How does an antibody grip a surface where exposed carboxylates sit beside small, nonpolar patches of helix? Burying an acid costs it its water, so a binder must supply polar partners while still fitting closely. This is the problem posed by a putative nitrogen regulatory protein P-II from Thermotogae. All structures and binding outcomes here are computational predictions, not measured results.

Target sequence: MSDVCAIIAIVERGRAEEIVKAARAAGARGATVSFGRGTSDNEIKKFLHINVESSKEIILILTKRSDLDGIFQAVVDSGKLEEEGKGIAFVLDVPKMVGRL

Starting antibody Fv: VH: QVHLVQSGSELKKPGASVKVSCKASGYSITNLYIKWVRQAPGQGLEWMGWIFGKNGQPAYAQGFTGRFVFSLDTSVDTAFLEISSLKTEDTGIYYCATKLLPPPPNSSKGAEVKIVWGRGTLVTVSS VL: QSVLTQPPSASGTPGQSVNISCSGSSSDFGTAAIYWYQQLPGTAPKLLIYRNSERPSGVPDRFSGSKSDTSASLAISGLRSEDEADYYCATLLDSNMNTLFGGGTKLTVL

Backbone model:
Amino acid sequence: MSDVCAIIAIVERGRAEEIVKAARAAGARGATVSFGRGTSDNEIKKFLHINVESSKEIILILTKRSDLDGIFQAVVDSGKLEEEGKGIAFVLDVPKMVGRL
Amino acid sequence: QVHLVQSGSELKKPGASVKVSCKASGYSITNLYIKWVRQAPGQGLEWMGWIFGKNGQPAYAQGFTGRFVFSLDTSVDTAFLEISSLKTEDTGIYYCATKLLPPPPNSSKGAEVKIVWGRGTLVTVSS
Amino acid sequence: QSVLTQPPSASGTPGQSVNISCSGSSSDFGTAAIYWYQQLPGTAPKLLIYRNSERPSGVPDRFSGSKSDTSASLAISGLRSEDEADYYCATLLDSNMNTLFGGGTKLTVL
Repeated sequence: MSDVCAIIAIVERGRAEEIVKAARAAGARGATVSFGRGTSDNEIKKFLHINVESSKEIILILTKRSDLDGIFQAVVDSGKLEEEGKGIAFVLDVPKMVGRL
Repeated sequence: QVHLVQSGSELKKPGASVKVSCKASGYSITNLYIKWVRQAPGQGLEWMGWIFGKNGQPAYAQGFTGRFVFSLDTSVDTAFLEISSLKTEDTGIYYCATKLLPPPPNSSKGAEVKIVWGRGTLVTVSS
Repeated sequence: QSVLTQPPSASGTPGQSVNISCSGSSSDFGTAAIYWYQQLPGTAPKLLIYRNSERPSGVPDRFSGSKSDTSASLAISGLRSEDEADYYCATLLDSNMNTLFGGGTKLTVL
């Protein structure tokens, strides 16, 4: 049984620093931030026949399951991720890993 | 299965202090944000702030940065609200609450939300 | 200053439907995730609706929520006398986990 979880948050560029700060305050030992490119269908952009790509930041936080709920709530609330268009966060189990947290 | 059990009513005089407790059961307080909400008689809900159970870090809403102190005793899974130099306008019901994000077995919109409230503690301040 | 505005009162008769509104004055309202609470007399609040329209387990489907860019609405169909309560909308005020409550609506069932 895995003791480790991964939190992944995908947010607008410029949002990761605040979310990582909140996650650290909730006990996250570290986070990896990378840049990505999001593609989405938007009714206005479809009407104008424009394919708009938006810059995203991807936040990866590895944590023990015992710390997950506090850190995840910090990520969700600091990122306002319950609001439409602000991004998404989810949790994966980590069934196998090599390395140390 | 998470419950917040609050201490009983308090009757105090102006100038005294009061300490309201909020015990988490069914879950370790160390992963909870304990939120405090005041309700004066006949009035609405008023946000006071929160304390995080892992490290005791408080955050106070504007207007609650003085006489109001949040604290913890994690050995008994209990959060506290202390109000010093009580005034008659401090009379009201003080609630603790916490938010849970359980897994969503049937929702594609992410985690469900569950809000657990304590029953409230009535604090009456009268001369 | 962010404010959530609710009518101070609402009323209906048993079996009717009623809507309770919640509006914000800032441009941020259009993306806000609105929660609705019911507070029966002498009791703690109870969550009825989260994220504008989602219903937690155990809340009857005669309670429903909706949201536009300028307003959120709690709809209660098939009114019953036990629905007589105060109703609050709420949202996350900022990124520091502060909650903003509406002023509340007292619902009377006549």

Numbering runs sequentially along each chain. Antibody residues carry VH or VL, and unmarked residues are the target's. Each variant is built on, and compared with, the working design, meaning the best so far.

What does VH Y27S+Y33L+L101W do? VH Y27 hydrogen-bonds to D69, VH Y33 bonds to the G70 backbone and rests on G70 and Q73, and VH L101 lies against F72, Q73 and V76.

Result: The modelled interface deteriorates. The serine loses D69, the leucine keeps only Q73, and the tryptophan gives up Q73. VH K99 also loses its backbone bond to Q73. Looser coverage of this helix probably explains the decline.

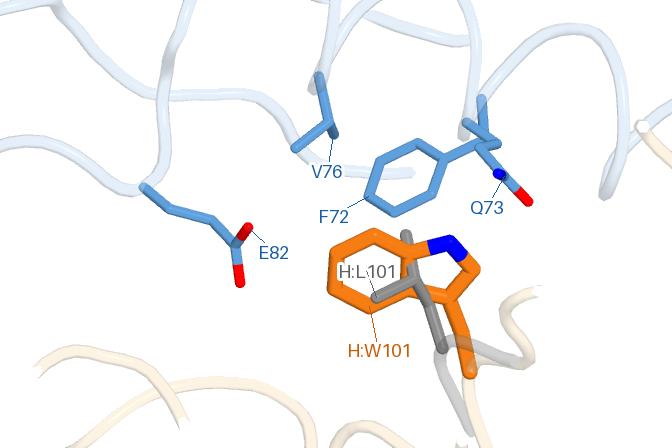
VH L101W near F72, Q73, V76 and E82, with the old side chain gray, the new one orange and target residues blue. Each close-up shows one of several predicted models, with close polar atoms joined by dashes; some don't hold up in repeat predictions, and the text doesn't count them.

How does VH F52I with VL Y35N+L93V fare? VH F52 covers A26 and G70, VL Y35 hydrogen-bonds to E82, and VL L93 grazes K80.

Result: Predicted binding is about unchanged, and the starting design stays. The isoleucine shifts to A25, the asparagine loses E82, and the valine still grazes K80. Neither aromatic ring seems indispensable here, perhaps because E82 has other partners.

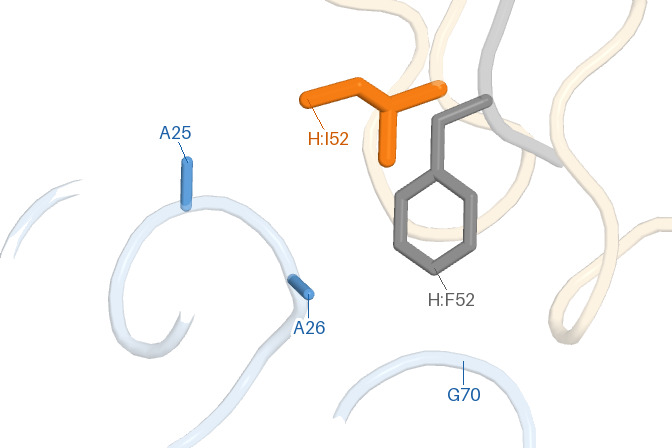
VH F52I beside A25, A26 and G70.

What follows from VH N31S+K54R+K99T? VH N31 bonds to the backbone of S66 and G70, VH K54 pairs with D67, and VH K99 holds Q73 and forms salt bridges with D77 and E82.

Result: Binding is predicted to weaken sharply, and no reliable pose emerges. Threonine cannot replace lysine's charge between the acids, a plausible cause that cannot be separated from the other mutations.

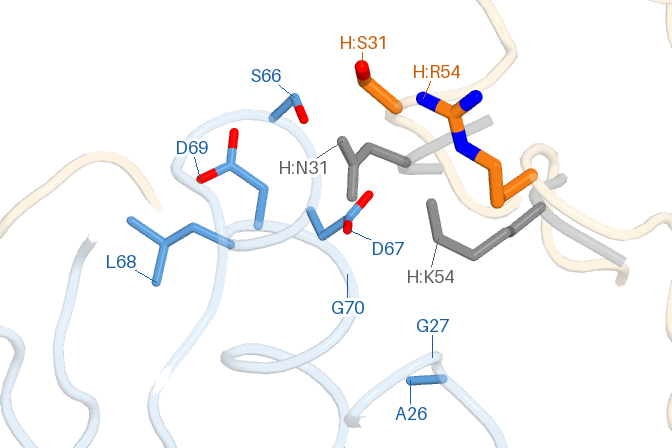
VH N31S+K54R overlaid on the earlier pose, near S66, D67, D69 and G70.

Consider VH N31Y+L101Q with VL D94W. VH N31 bonds to the target backbone, VH L101 covers F72, Q73 and V76, and VL D94 skims D77 and K80. What happens?

Result: The modelled interface deteriorates severely, leaving the placement uncertain. Tyrosine may crowd the asparagine's niche and glutamine may suit the nonpolar patch poorly, but there are no dependable contacts to check.

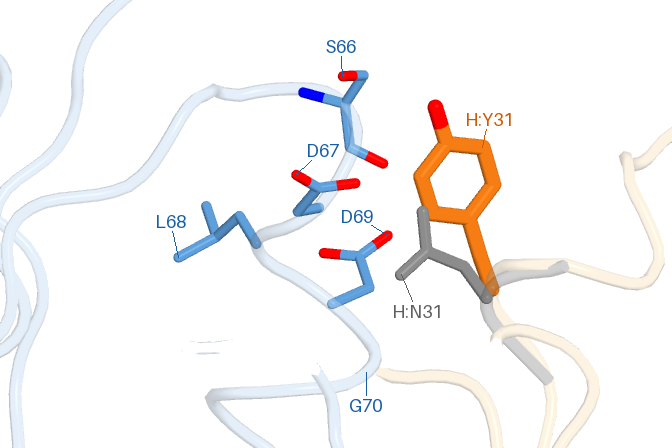
VH N31Y overlaid on the earlier pose, near S66, D67, D69 and G70.

What about VL T31R+Y35A+D94S? VL T31 hydrogen-bonds to E83, VL Y35 to E82, and VL D94 sits lightly by D77 and K80.

Result: The variant is predicted to weaken binding. The arginine lands near the positive K86, the alanine loses E82, and the serine only brushes D77. VL L92 and VL M97 slip off D77. Since an earlier variant tolerates losing VL Y35, the lost E83 bond and these shifts are likelier causes.

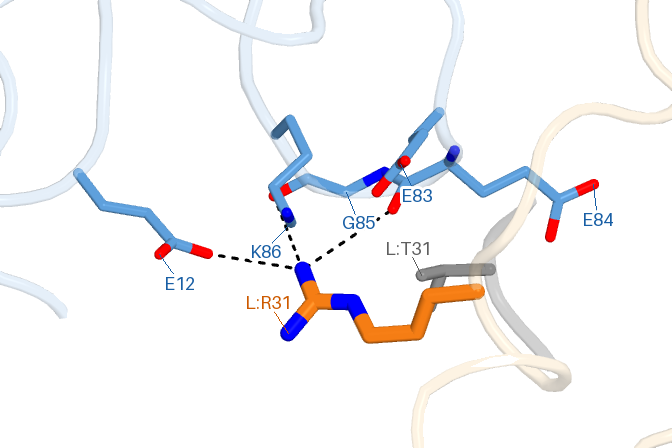
VL T31R near E83, E84 and K86.

How does VH Y33F+L101Y with VL L92I compare? VH Y33 bonds to the G70 backbone, VH L101 covers F72, Q73 and V76, and VL L92 rests on D77 and K80.

Result: The modelled interface improves, and this becomes the working design. VH F33 loses the hydrogen bond but still covers G70 and Q73, and VL I92 keeps the leucine's partners. VH Y101 retains the nonpolar patch and adds hydrogen bonds to D77 and E82. A ring tipped with a hydroxyl plausibly suits this boundary between greasy and acidic surface, though its contribution is not isolated.

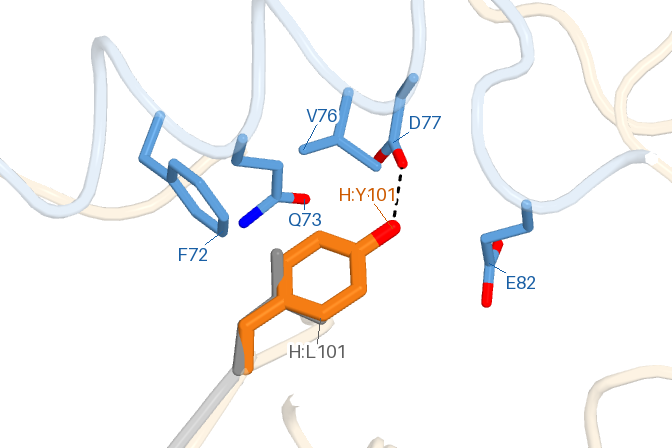
VH L101Y among F72, Q73, V76, D77 and E82.

What does VL R51N+S95R+M97Y bring? VL R51 forms a salt bridge with E82, VL S95 touches E18, and VL M97 lies over D77 and S78.

Result: Predicted binding weakens greatly. The asparagine touches E82 without a countercharge, the arginine finds no lasting partner, and the tyrosine keeps the methionine's contacts. VH Y101 fits less closely against D77 and E82. Losing the salt bridge may unsettle this acidic cluster.

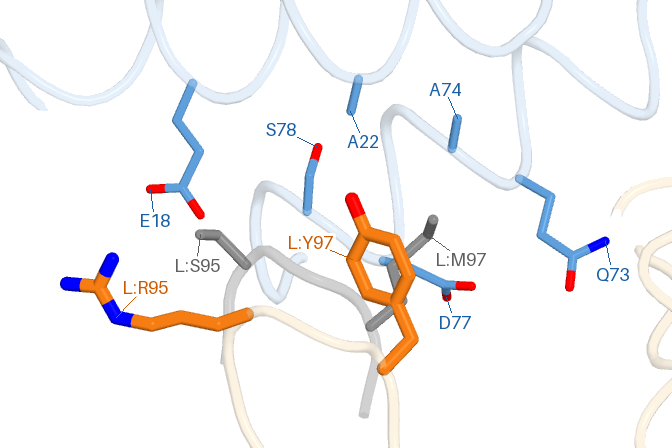
VL M97Y+S95R near E18, D77 and S78.

And VH N55K with VL Y35W+R51A? VH N55 bonds to the A25 backbone, while VL Y35 and VL R51 both engage E82.

Result: The modelled interface deteriorates badly. The lysine and tryptophan touch A25 and E82, respectively, without hydrogen bonds, and the alanine hardly reaches E82. VH Y101 loosens as before. Both variants lacking VL R51 fare poorly, suggesting that its charge matters.

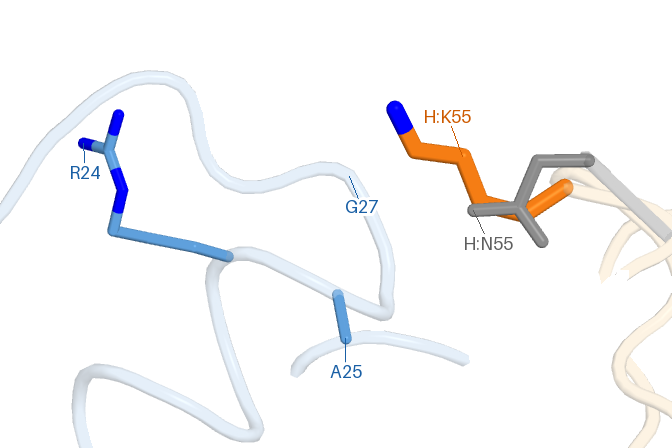
VH N55K near R24, A25 and G27.

What comes of VH I29F+Q57N+P58T? VH Q57 just brushes A25, and VH I29 and VH P58 make no lasting target contact.

Result: These mutations are predicted to strengthen binding and are carried forward. VH N57 bonds to the A25 backbone, while the other new residues stay off the target. VH N31 gains a bond to the D69 backbone, and VL I92 a backbone bond to K80. The shorter amide may fit better, or the loops may settle differently.

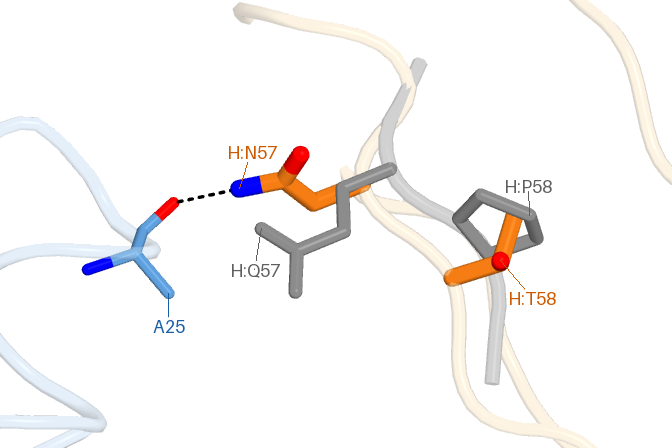
VH Q57N+P58T beside A25.

How does VH N31G with VL Y35I+I92T perform? VH N31 bonds to the backbone of S66, D69 and G70, VL Y35 holds E82, and VL I92 engages D77 and K80.

Result: A large loss of binding is predicted. Glycine makes none of the asparagine's bonds, the isoleucine loses E82, and the threonine only skims K80. VH K99 also loses its E82 salt bridge. Every variant replacing VH N31 does poorly, consistent with a need for its amide.

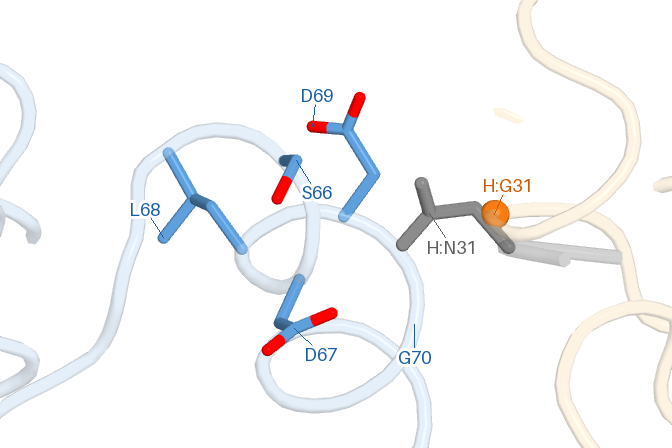
VH N31G near S66, D69 and G70.

What is the effect of VH F52W with VL T31Q+D94W? VH F52 covers A26 and G70, VL T31 bonds to E83, and VL D94 grazes D77 and K80.

Result: The modelled interface deteriorates steeply, with no trustworthy arrangement. Either tryptophan might be too bulky, but that remains conjecture.

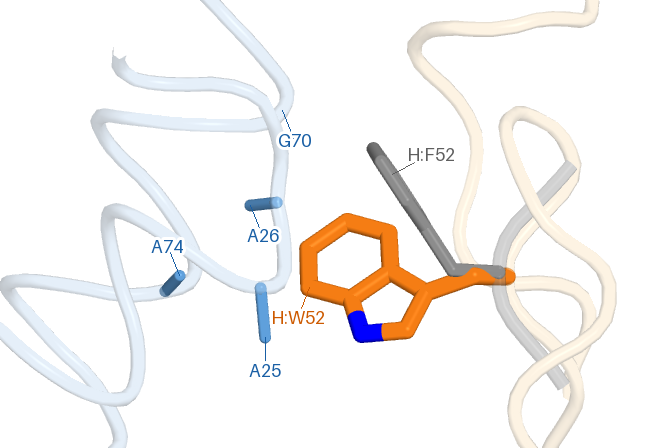
VH F52W near A25, A26, G70 and A74.

Where does VH K99R+L100N with VL T31R lead? VH K99 bridges D77 and E82, VH L100 brushes Q73, and VL T31 bonds to E83.

Result: Predicted binding weakens. VH R99 keeps D77 but loses E82, and the asparagine still brushes Q73. VL R31 trades E83 for an E12 salt bridge and a backbone bond to E84. Keeping a positive charge seems insufficient without the lysine's geometry.

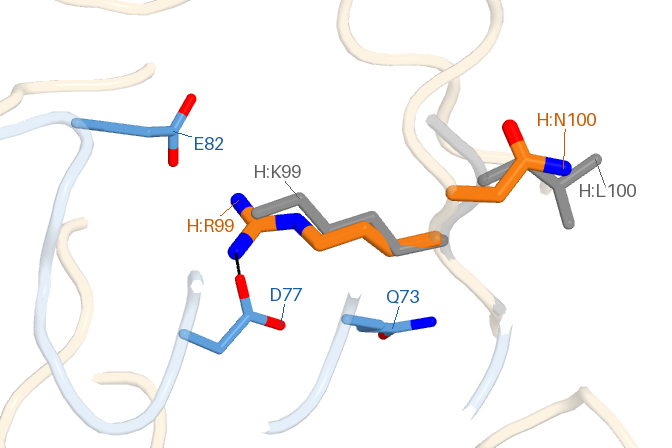
VH K99R+L100N near Q73, D77 and E82.

What happens with VH K54L and VL D94Q+M97N? VH K54 pairs with D67, VL D94 skims D77 and K80, and VL M97 covers A74, D77 and S78.

Result: The modelled interface deteriorates greatly. The D67 salt bridge disappears and the asparagine scarcely reaches the helix, although the glutamine settles against K80. Lost charge pairing and lost nonpolar cover probably both contribute.

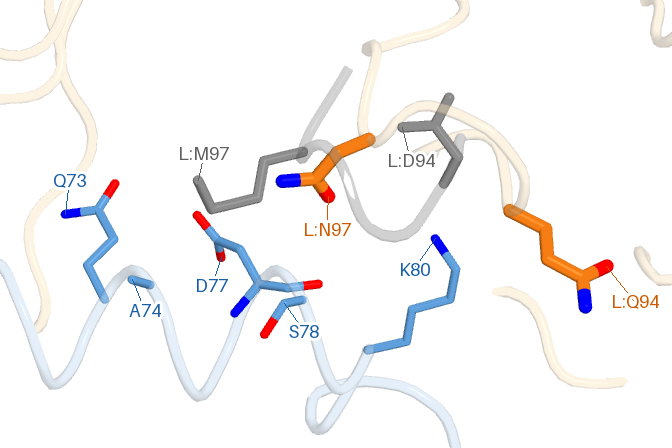
VL M97N+D94Q near A74, D77, S78 and K80.

How about VL A32L+L93Q+S95Y? VL A32 grazes E83, VL L93 makes a backbone bond to K80, and VL S95 touches E18.

Result: The modelled interface holds about level, so the working design stays. The leucine still grazes E83, and the tyrosine moves to R15 and K80. Backbone bonds to K80 vanish while one to E84 appears. These peripheral exchanges may simply cancel.

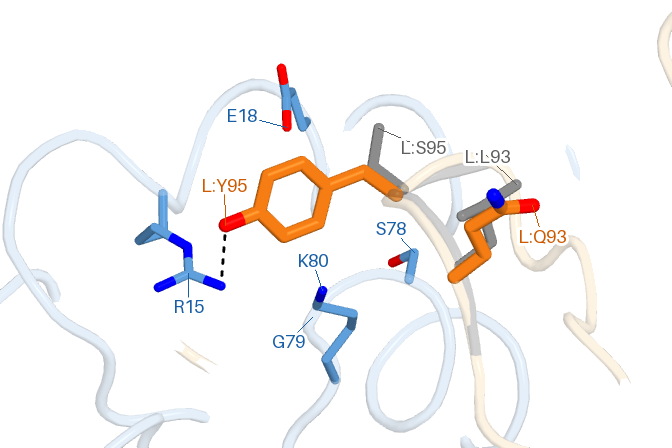
VL S95Y+L93Q near R15, E18 and K80.

What does VH F33I with VL A33K+D94P do? VH F33 rests on G70 and Q73, VL A33 sits against E82 and E83, and VL D94 skims D77 and K80.

Result: Binding is predicted to weaken drastically, and the pose is unresolved. Lysine may not fit the alanine's space despite the nearby acids, and losing the ring or stiffening the loop could also hurt.

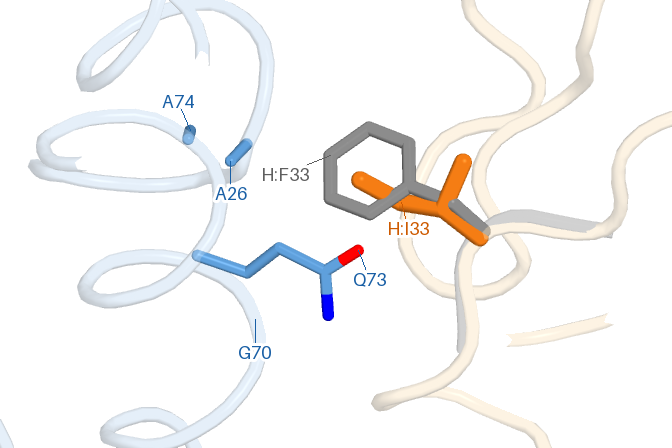
VH F33I overlaid on the earlier pose, near G70, Q73 and A74.

Take VH L100Y with VL A32I+T91H. VH L100 brushes Q73, VL A32 brushes E83, and VL T91 has no lasting target contact. What changes?

Result: The modelled interface deteriorates. The isoleucine meets E83, but neither new ring engages the target. VH K99 loses its E82 salt bridge, and VH Y101 loses V76 and its D77 bond. Added bulk probably displaces these neighbors.

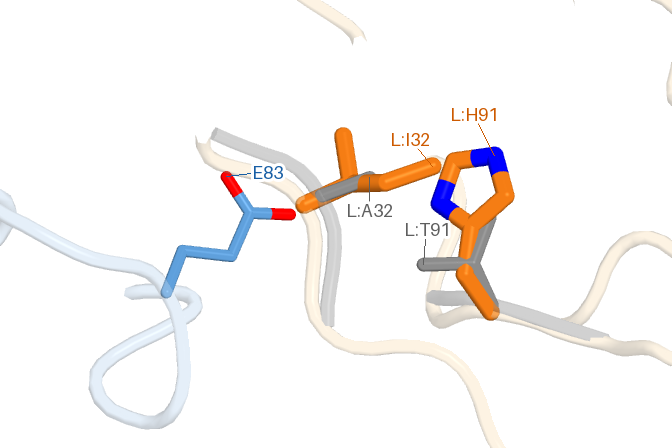
VL A32I+T91H near E83.

How does VH Y27H+F33R+F52S fare? VH Y27 bonds to D69, VH F33 covers G70 and Q73, and VH F52 covers A26 and G70.

Result: Predicted binding falls far, and no pose is convincing. Polar replacements for both phenylalanines likely suit the small, nonpolar patch around G70 poorly.

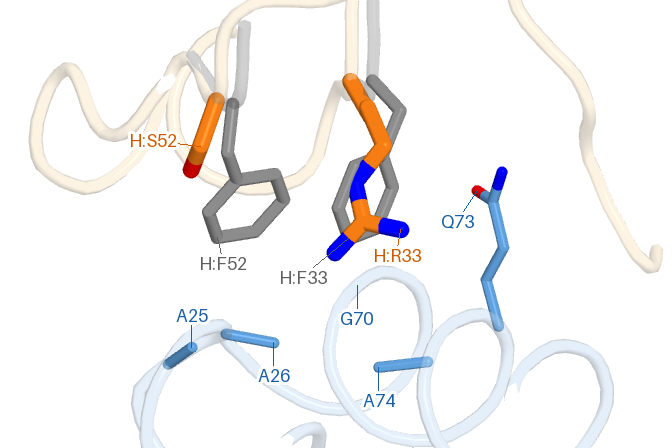
VH F33R+F52S near A26, G70, Q73 and A74.

What follows from VH F52W+Y101I with VL M97N? VH F52 covers A26 and G70, VH Y101 spans the nonpolar patch and bonds to D77 and E82, and VL M97 covers A74, D77 and S78.

Result: The modelled interface deteriorates severely, without a dependable pose. Isoleucine cannot make the tyrosine's hydrogen bonds, but both other mutations also appear in earlier poor variants, so the cause is unresolved.

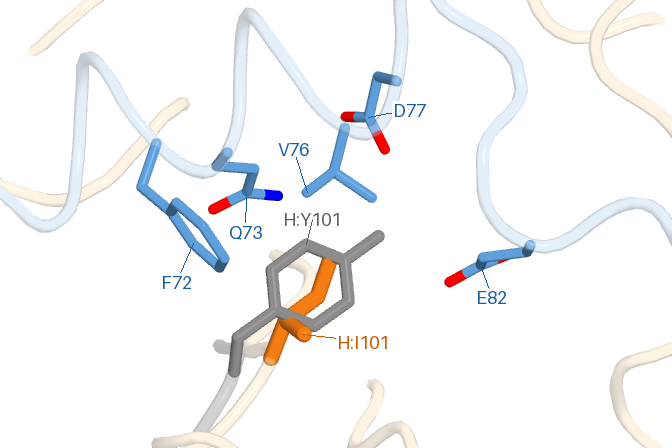
VH Y101I among F72, Q73, V76, D77 and E82.

The best design overall carries VH I29F+Y33F+Q57N+P58T+L101Y and VL L92I. Its interface is confidently modelled, and it is predicted to bind more strongly than the start.

Final sequence: VH: QVHLVQSGSELKKPGASVKVSCKASGYSFTNLFIKWVRQAPGQGLEWMGWIFGKNGNTAYAQGFTGRFVFSLDTSVDTAFLEISSLKTEDTGIYYCATKLYPPPPNSSKGAEVKIVWGRGTLVTVSS VL: QSVLTQPPSASGTPGQSVNISCSGSSSDFGTAAIYWYQQLPGTAPKLLIYRNSERPSGVPDRFSGSKSDTSASLAISGLRSEDEADYYCATILDSNMNTLFGGGTKLTVL

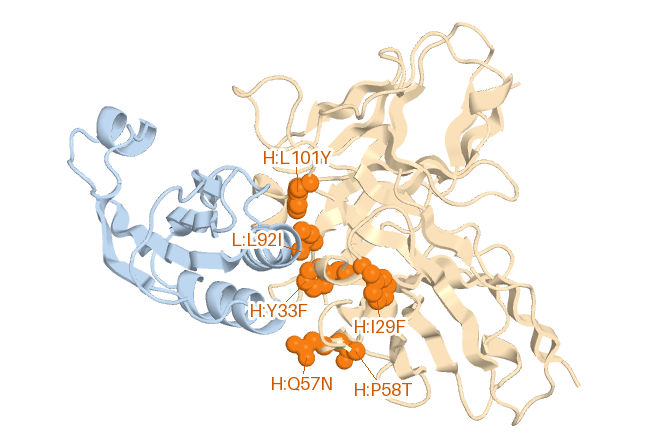
The final complex, with the target pale blue, the antibody pale orange and side chains that differ from the start as orange spheres.

The predictions favor well-placed partners for the target's acids: VH K99 between D77 and E82, VL R51 at E82, VH K54 at D67, and hydroxyls from VH Y27 and VL T31 at D69 and E83. VH Y101 suits the center, covering F72 and V76 while bonding to D77 and E82. Exposed backbone is served by short amides at VH 31, 55 and 57, and the helical surface by nonpolar side chains at VH 33, VH 52, VL 92 and VL 97.

VL 35, 93 and 95 appear more permissive. The predictions argue against removing the countercharges, assuming arginine can replace lysine, making the cover over G70 polar, or adding bulk beside the central contacts. Because mutations always come in groups, each of these preferences remains an inference.